The surface this nanobody covers is a patch of helices and adjoining loops, where hydrophobic side chains lie among charged ones. It belongs to YwlE, a low molecular weight protein-tyrosine-phosphatase from Eubacteriales.

Target sequence: MRILFVCTGNTCRSCMAEAIFNNICYIKGINAFSAGISIVKNSVASENAVKVLKEDFNIDLNGRKAVQLTEKMLKDNDLILTMTKCIKEIILSAFPNLHNKVYTLNEYIGSEEDIIDPYGGDFIVYKNTILQLKDSIILLIEKLKEDKGIF

Starting nanobody: EVQLVESGGGVVQPGGSLRLSCAASGFTLSSYSMYWYRQAAGIERELIAYITSGGSTRYVDSVKGRFTISRDNSENTMYLQMNSLRAEDTGLYYCARTGDTFSSGRYTRDELFHWGQGTLVTVSS

Computed backbone of the complex, before any changes:
Amino acid sequence: MRILFVCTGNTCRSCMAEAIFNNICYIKGINAFSAGISIVKNSVASENAVKVLKEDFNIDLNGRKAVQLTEKMLKDNDLILTMTKCIKEIILSAFPNLHNKVYTLNEYIGSEEDIIDPYGGDFIVYKNTILQLKDSIILLIEKLKEDKGIF
Amino acid sequence: EVQLVESGGGVVQPGGSLRLSCAASGFTLSSYSMYWYRQAAGIERELIAYITSGGSTRYVDSVKGRFTISRDNSENTMYLQMNSLRAEDTGLYYCARTGDTFSSGRYTRDELFHWGQGTLVTVSS
């Protein structure tokens, strides 16, 4: 099973979500990826995202290049989880037939809270974002276990 | 040190009520999402309810309308009010918080959480 996390630039939330998921997922055969709907060419994971992932998860994301979302990626992934409702609606406006596999992360796990956008924030804002992502990803893994049944 | 201590379990008749407590120490409970799990004999722990740090709650379908999760931040304690209890609610009830650090390698679900010791609920006529 392939899961795609999507944010705008793929330098903050979605690359952090990918890294956390792949680090903590205990279900065999599930891998996460991430992309941005509108990246800056040659951009890399933000300094604060790199720092917080190193501190909290011992993950080295330094120099990770942003990945542009493509139609092939939408086809190749089984579940598309966006960081915000706005991003979900942009994708579904372009690809309405994907409505059964495109959700916000939080709606998929039954939470009404959005993932805090750390853009323009300091290290403390990124710490809050990673705590929120950690909780959401743990709940996602619990949901995937229930929905998939026995692996 | 992070500690979670459940209490309030016991023997109750079908249709009865119990209130479980989860006393937390070593962290501020309201800063974390908190979880209730249930383990019936011979099966894995199953998630039944959670409360986010922001106070939003969710329940699995089998307990919706019967169970209510709450917290008292001044006592650093989470509660589970269980009403209209059924025989299938019998089990060991755990509270949980996510762990602070993750080692590399493959994890089990239990390794991702700080767990309490559990409190036994028996629903029997």

All structures and changes in binding here are computed, not measured. Residues are numbered sequentially along each chain, without an antibody scheme. Each trial makes replacements in the reference, the best binder so far, which is initially the starting nanobody.

## Trial 1

Problem: What's the verdict on arginine 109 to glutamate in CDR3?

Solution: Unfavourable, with weaker predicted binding. Arg109 lies against target Tyr26 and forms a salt bridge with target Glu142, despite the target's nearby Lys145. The variant has no reliable pose, plausibly because glutamate turns that attraction into repulsion.

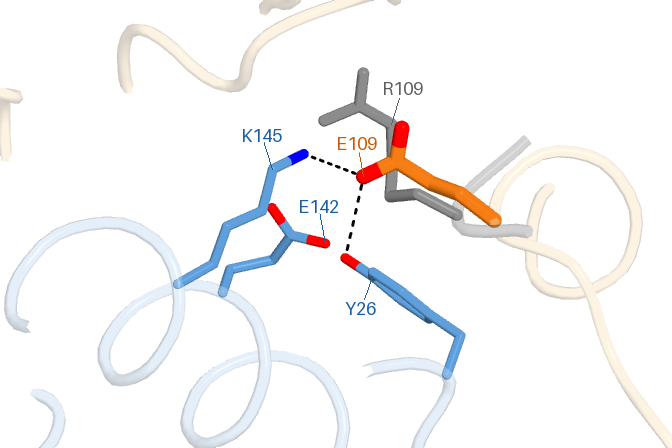
Arginine 109 (gray) to glutamate (orange), with target Tyr26, Glu142 and Lys145 (blue). In every panel, a dashed line is a polar contact in that particular model; the text counts only contacts that most of the models share.

## Trial 2

Problem: Do threonine 98 to proline and glycine 99 to proline, in CDR3, make a weaker binder?

Solution: Yes, a weaker one is predicted. Thr98 touches target Ile138, and the Gly99 backbone hydrogen-bonds to target Lys134. The variant cannot be placed with confidence; consecutive prolines may restrict the backbone too much.

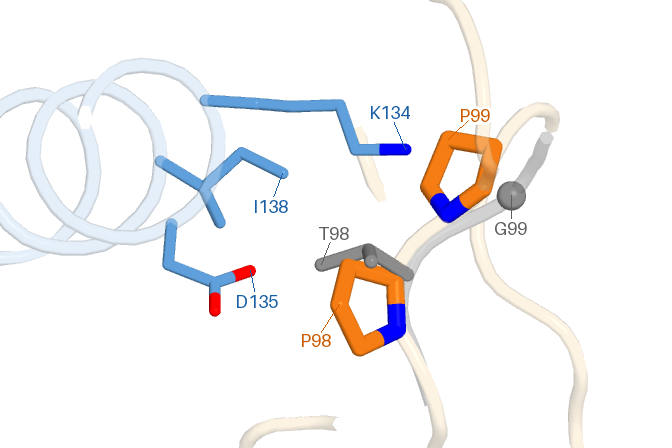
Threonine 98 and glycine 99 to proline, overlaid on the reference pose, with target Lys134, Asp135 and Ile138.

## Trial 3

Problem: Which direction does affinity move with leucine 112 to threonine in CDR3?

Solution: Downward, in the prediction. Leu112 rests on target Ile24 and Tyr26. Smaller, more polar threonine probably covers this hydrophobic patch poorly, though its contacts remain uncertain.

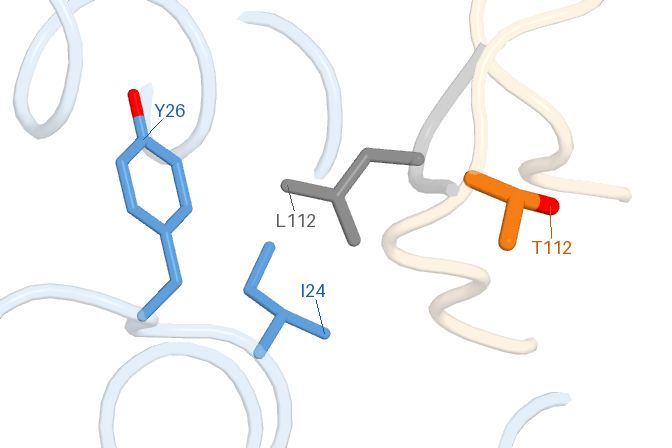
Leucine 112 to threonine, overlaid on the reference pose, with target Ile24 and Tyr26.

## Trial 4

Problem: Give a verdict on threonine 52 to tyrosine in CDR2: tighter, looser, or same binding?

Solution: About the same, as modelled. Thr52 has no consistent contact, whereas tyrosine reaches target Ser111 and Leu139. The added contact brings no clear benefit, and the reference stands.

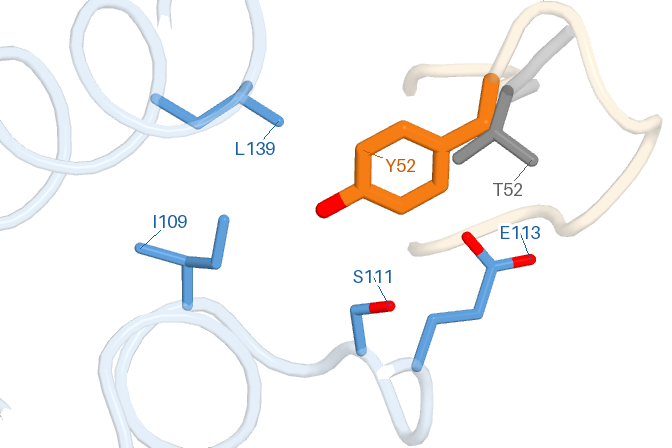
Threonine 52 to tyrosine, with target Ile109, Ser111, Glu113 and Leu139.

## Trial 5

Problem: What's the verdict on tyrosine 50 to phenylalanine and glycine 54 to tyrosine in CDR2, with phenylalanine 102 to serine in CDR3?

Solution: Neutral. Predicted binding is essentially unchanged. Phe50 still touches target Leu139 but, lacking a hydroxyl, loses the hydrogen bond to the target's Ile109 backbone. Position 54 grazes target Glu113 either way. Ser102 trades packing on target Ile24, Phe57 and Lys134 for glancing contacts along target Glu55 to Asn58. The binder shifts, and the contacts do not explain why these losses are tolerated. Nothing carries forward.

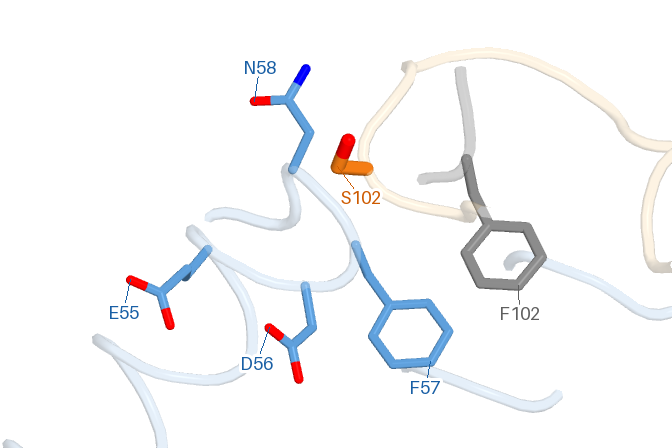
Phenylalanine 102 to serine, the reference overlaid on the new pose, with target Glu55, Asp56, Phe57 and Asn58.

## Trial 6

Problem: Might threonine 98 to valine and phenylalanine 113 to tyrosine, in CDR3, weaken the binder?

Solution: Not weaker, just roughly equivalent in the prediction. Both positions still touch target Ile138, and Val98 adds target Lys134 and Asp135. Binder Gly54 gains a hydrogen bond to target Glu113, and binder Leu112 reaches target Ile138. Losses may offset this: binder Tyr37 stops packing against target Glu142, and binder Gly99 loses its bond to target Lys134. The reference stays.

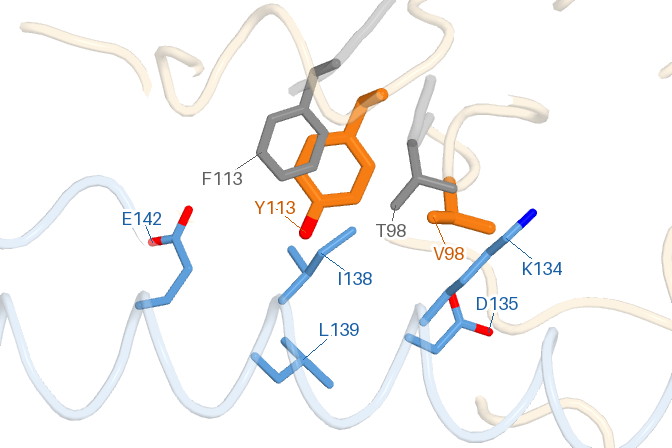
Threonine 98 to valine and phenylalanine 113 to tyrosine, with target Lys134, Asp135 and Ile138.

## Trial 7

Problem: Which way does affinity move with arginine 109 to isoleucine?

Solution: Predicted affinity moves downward. No dependable pose emerges, and isoleucine cannot replace the salt bridge to target Glu142. With neutral and acidic replacements both losing, arginine's charge and reach appear valuable.

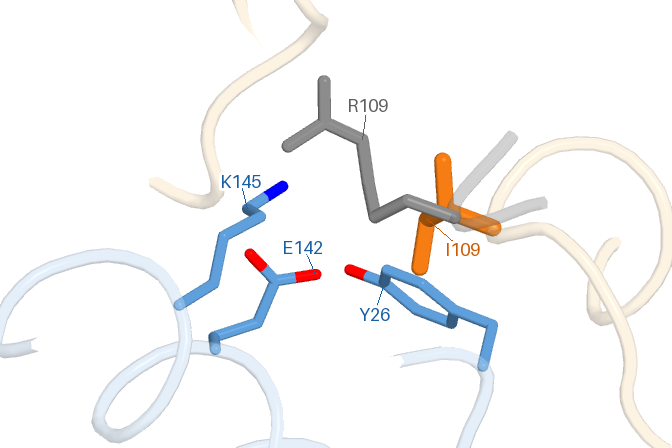
Arginine 109 to isoleucine, with target Tyr26, Glu142 and Lys145.

## Trial 8

Problem: Is binding tighter, looser or the same with tyrosine 107 to phenylalanine and phenylalanine 113 to isoleucine, in CDR3?

Solution: Looser, by prediction. In the reference, Tyr107 meets target Asn23 and Ile24, while Phe113 covers target Ile138. The variant's placement is uncertain, and the lost hydroxyl, the lost ring or both could be responsible.

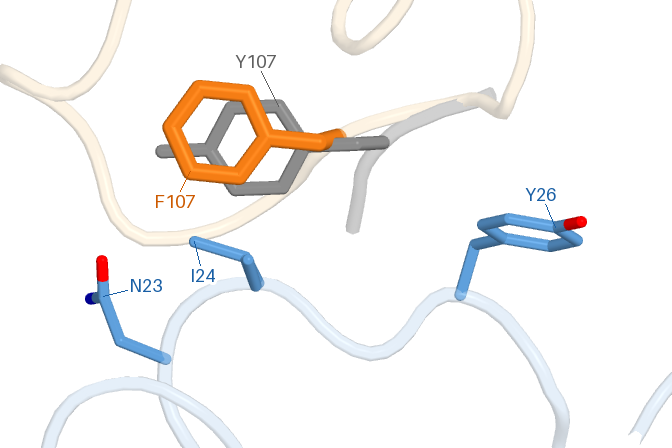
Tyrosine 107 to phenylalanine, with target Asn23, Ile24 and Tyr26.

## Trial 9

Problem: What's the verdict on phenylalanine 102 to lysine with leucine 112 to aspartate?

Solution: Unfavourable: binding is expected to weaken. Together, the original residues cover target Ile24, Tyr26, Phe57 and Lys134. Burying charges on this largely hydrophobic surface is probably costly, though no trustworthy pose shows where they would sit.

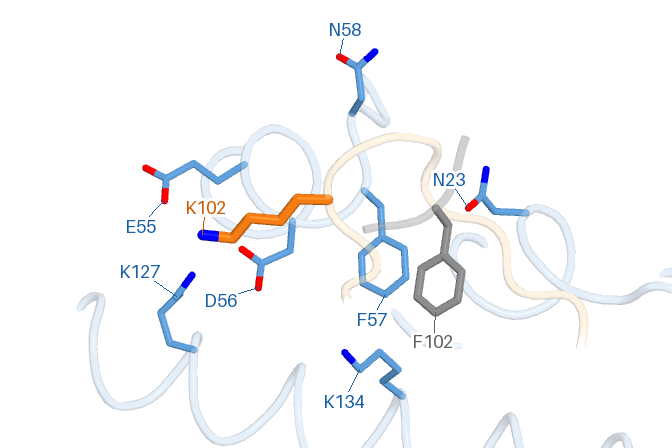
Phenylalanine 102 to lysine, overlaid on the reference pose, with target residues including Asp56, Phe57 and Lys134.

## Trial 10

Problem: Does leucine 29 to isoleucine in CDR1, with glycine 54 to serine and phenylalanine 102 to isoleucine, make a weaker binder?

Solution: Not weaker, just about equivalent as computed. Position 29 has no stable contact either way, and Ser54 loses a faint touch on target Glu113. Ile102 gives up target Lys134 but retains target Ile24 and Phe57, suggesting that this packing needs no ring. The reference is unchanged.

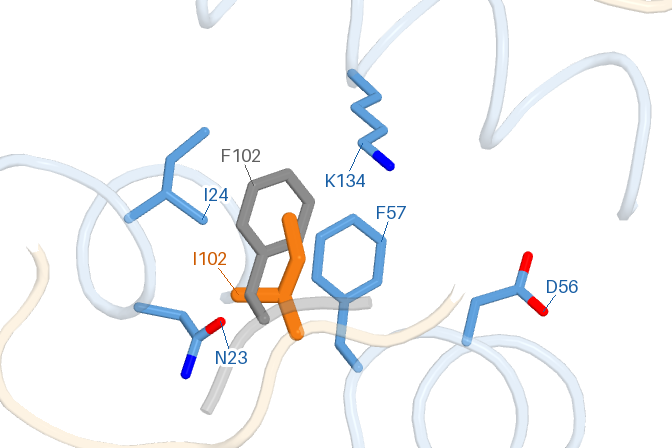
Phenylalanine 102 to isoleucine, with target Ile24, Phe57 and Lys134.

## Trial 11

Problem: Which direction does affinity move with arginine 58 to tyrosine in CDR2?

Solution: Upward, in the prediction, and this becomes the reference. Arg58 hydrogen-bonds to the target's Ile109 backbone and touches target Gly110, but sits near the positive target Lys143. Tyr58 makes no consistent contact, and binder Tyr37 loses its packing against target Glu142. Relief of charge repulsion may outweigh these losses.

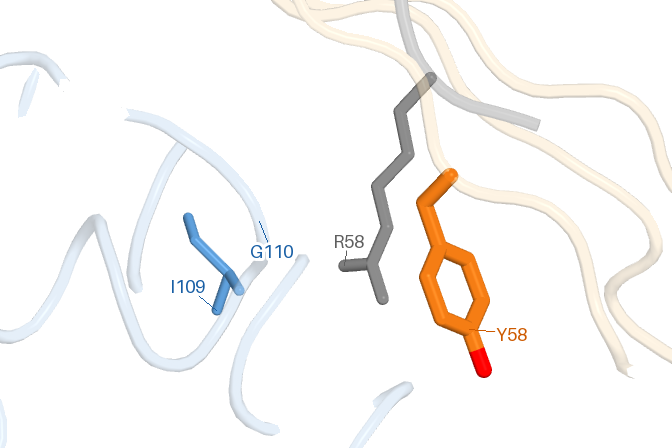
Arginine 58 to tyrosine, with target Ile109 and Gly110.

## Trial 12

Problem: Give a verdict on glycine 54 to phenylalanine, aspartate 100 to glutamine and arginine 109 to valine: tighter, looser, or same?

Solution: Far looser, as modelled. Gly54 brushes target Glu113, the Asp100 backbone in CDR3 hydrogen-bonds to target Lys134, and Arg109 lies against target Tyr26 and Glu142. The variant has no convincing pose. Earlier trials make the loss of arginine a suspect, but the other replacements may contribute.

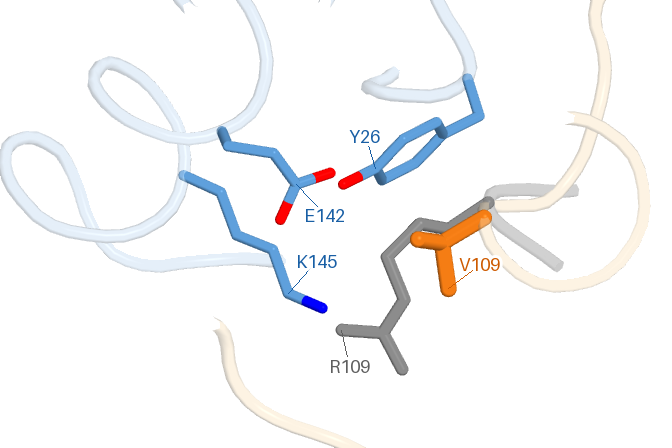
Arginine 109 to valine, with target Tyr26, Glu142 and Lys145.

## Trial 13

Problem: What's the verdict on glycine 54 to serine and serine 56 to glycine in CDR2, with tyrosine 107 to leucine?

Solution: Favourable: predicted binding improves, and all three carry forward. Ser54 exchanges a faint touch on target Glu113 for a hydrogen bond to target Ser111. Position 56, which skims target Gly110 to Glu112 as serine, now skims only Gly110. Leu107 keeps target Ile24 but leaves target Asn23. The new bond may help, yet Ser54 forms none in trial 10, so its value probably depends on context.

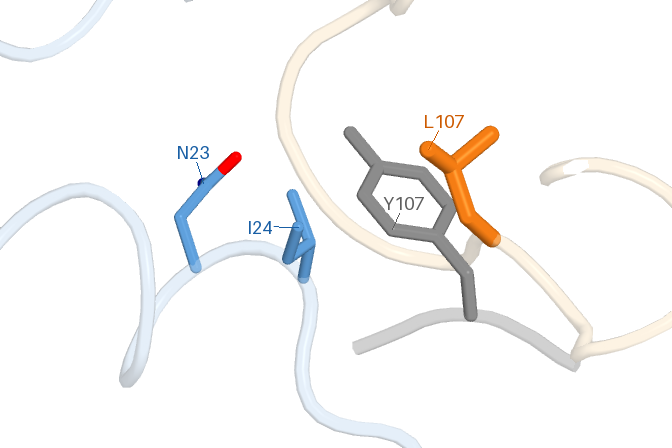
Tyrosine 107 to leucine, with target Asn23 and Ile24.

## Trial 14

Problem: Might tyrosine 50 to leucine, tyrosine 58 to asparagine and phenylalanine 113 to tyrosine make a weaker binder?

Solution: Yes, a far weaker one is predicted. Leu50 keeps target Leu139 but loses both packing and the backbone hydrogen bond at target Ile109. Tyr58, which in this reference touches target Lys143 and hydrogen-bonds to target Asp147, gives way to an asparagine that bonds to target Ser111 and touches target Leu139. Phe113 covers target Ile138 and Glu142, whereas Tyr113 only grazes Ile138.

Elsewhere, binder Thr98 and Leu112 lose packing on target Ile138 and Tyr26 respectively, and new contacts with target Asn23, Lys134 and Ile138 do not compensate. Poorer aromatic packing may be the cause, but no single replacement can be blamed.

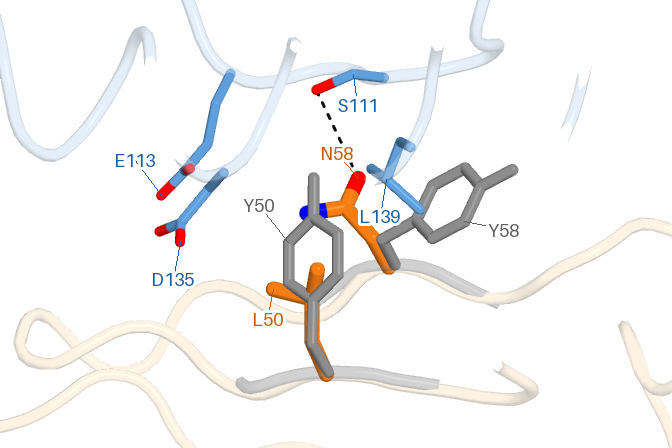
Tyrosine 58 to asparagine and tyrosine 50 to leucine, the reference overlaid on the new pose, with target Ser111 and Leu139.

## Trial 15

Problem: Which direction does affinity move with glycine 99 to tyrosine and serine 103 to tyrosine, in CDR3?

Solution: Sharply upward, by prediction, and both are kept. Gly99 only brushes target Lys134, whereas Tyr99 makes a backbone hydrogen bond to it. Position 103 moves from grazing target Asn23 to resting on target Asp56. Binder Thr98 gains a hydrogen bond to target Lys134, while binder Asp100 forms a salt bridge with that lysine and touches target Leu131. Together, the tyrosines may settle the loop into a better-fitting shape.

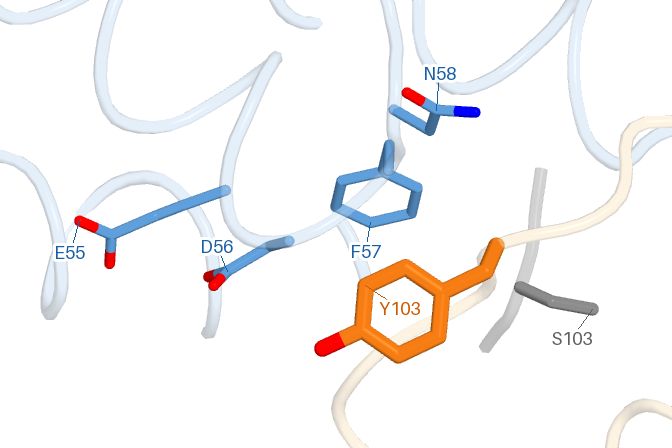
Serine 103 to tyrosine, with target Glu55, Asp56, Phe57 and Asn58.

## What the target wants

The best design is that of trial 15, carrying Ser54, Gly56, Tyr58, Tyr99, Tyr103 and Leu107. It is predicted to bind far better than the start, with moderate confidence in the modelled interface.

Final sequence: EVQLVESGGGVVQPGGSLRLSCAASGFTLSSYSMYWYRQAAGIERELIAYITSSGGTYYVDSVKGRFTISRDNSENTMYLQMNSLRAEDTGLYYCARTYDTFYSGRLTRDELFHWGQGTLVTVSS

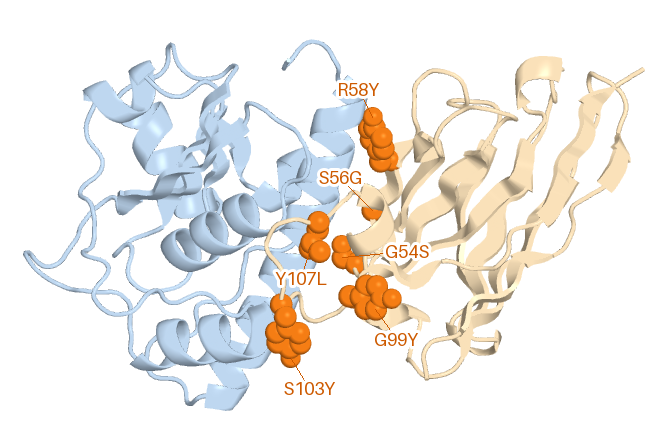
The final complex, with the target pale blue, the binder pale orange and side chains that differ from the start as orange spheres.

The predictions favour hydrophobic CDR3 side chains over target Ile24, Tyr26, Phe57 and Ile138, supplied by binder Phe102, Leu107, Leu112 and Phe113, with some latitude at 102. Around these they favour complementary charges: binder Arg109 against target Glu142, and binder Asp100 against target Lys134 in a loop carrying Tyr99 and Tyr103.

Outside CDR3, the favoured design uses hydroxyl-bearing residues: binder Ser33, Tyr35, Tyr37, Tyr50 and Ser54 hydrogen-bond to target Asp135, Leu139, Glu142, Ile109 and Ser111 respectively. At binder position 58, near target Lys143, tyrosine is preferred to arginine.

The predictions argue against removing the binder's Arg109, putting polar or charged residues at 112, pairing prolines at 98 and 99, or replacing the aromatics at 50, 58 and 113 together.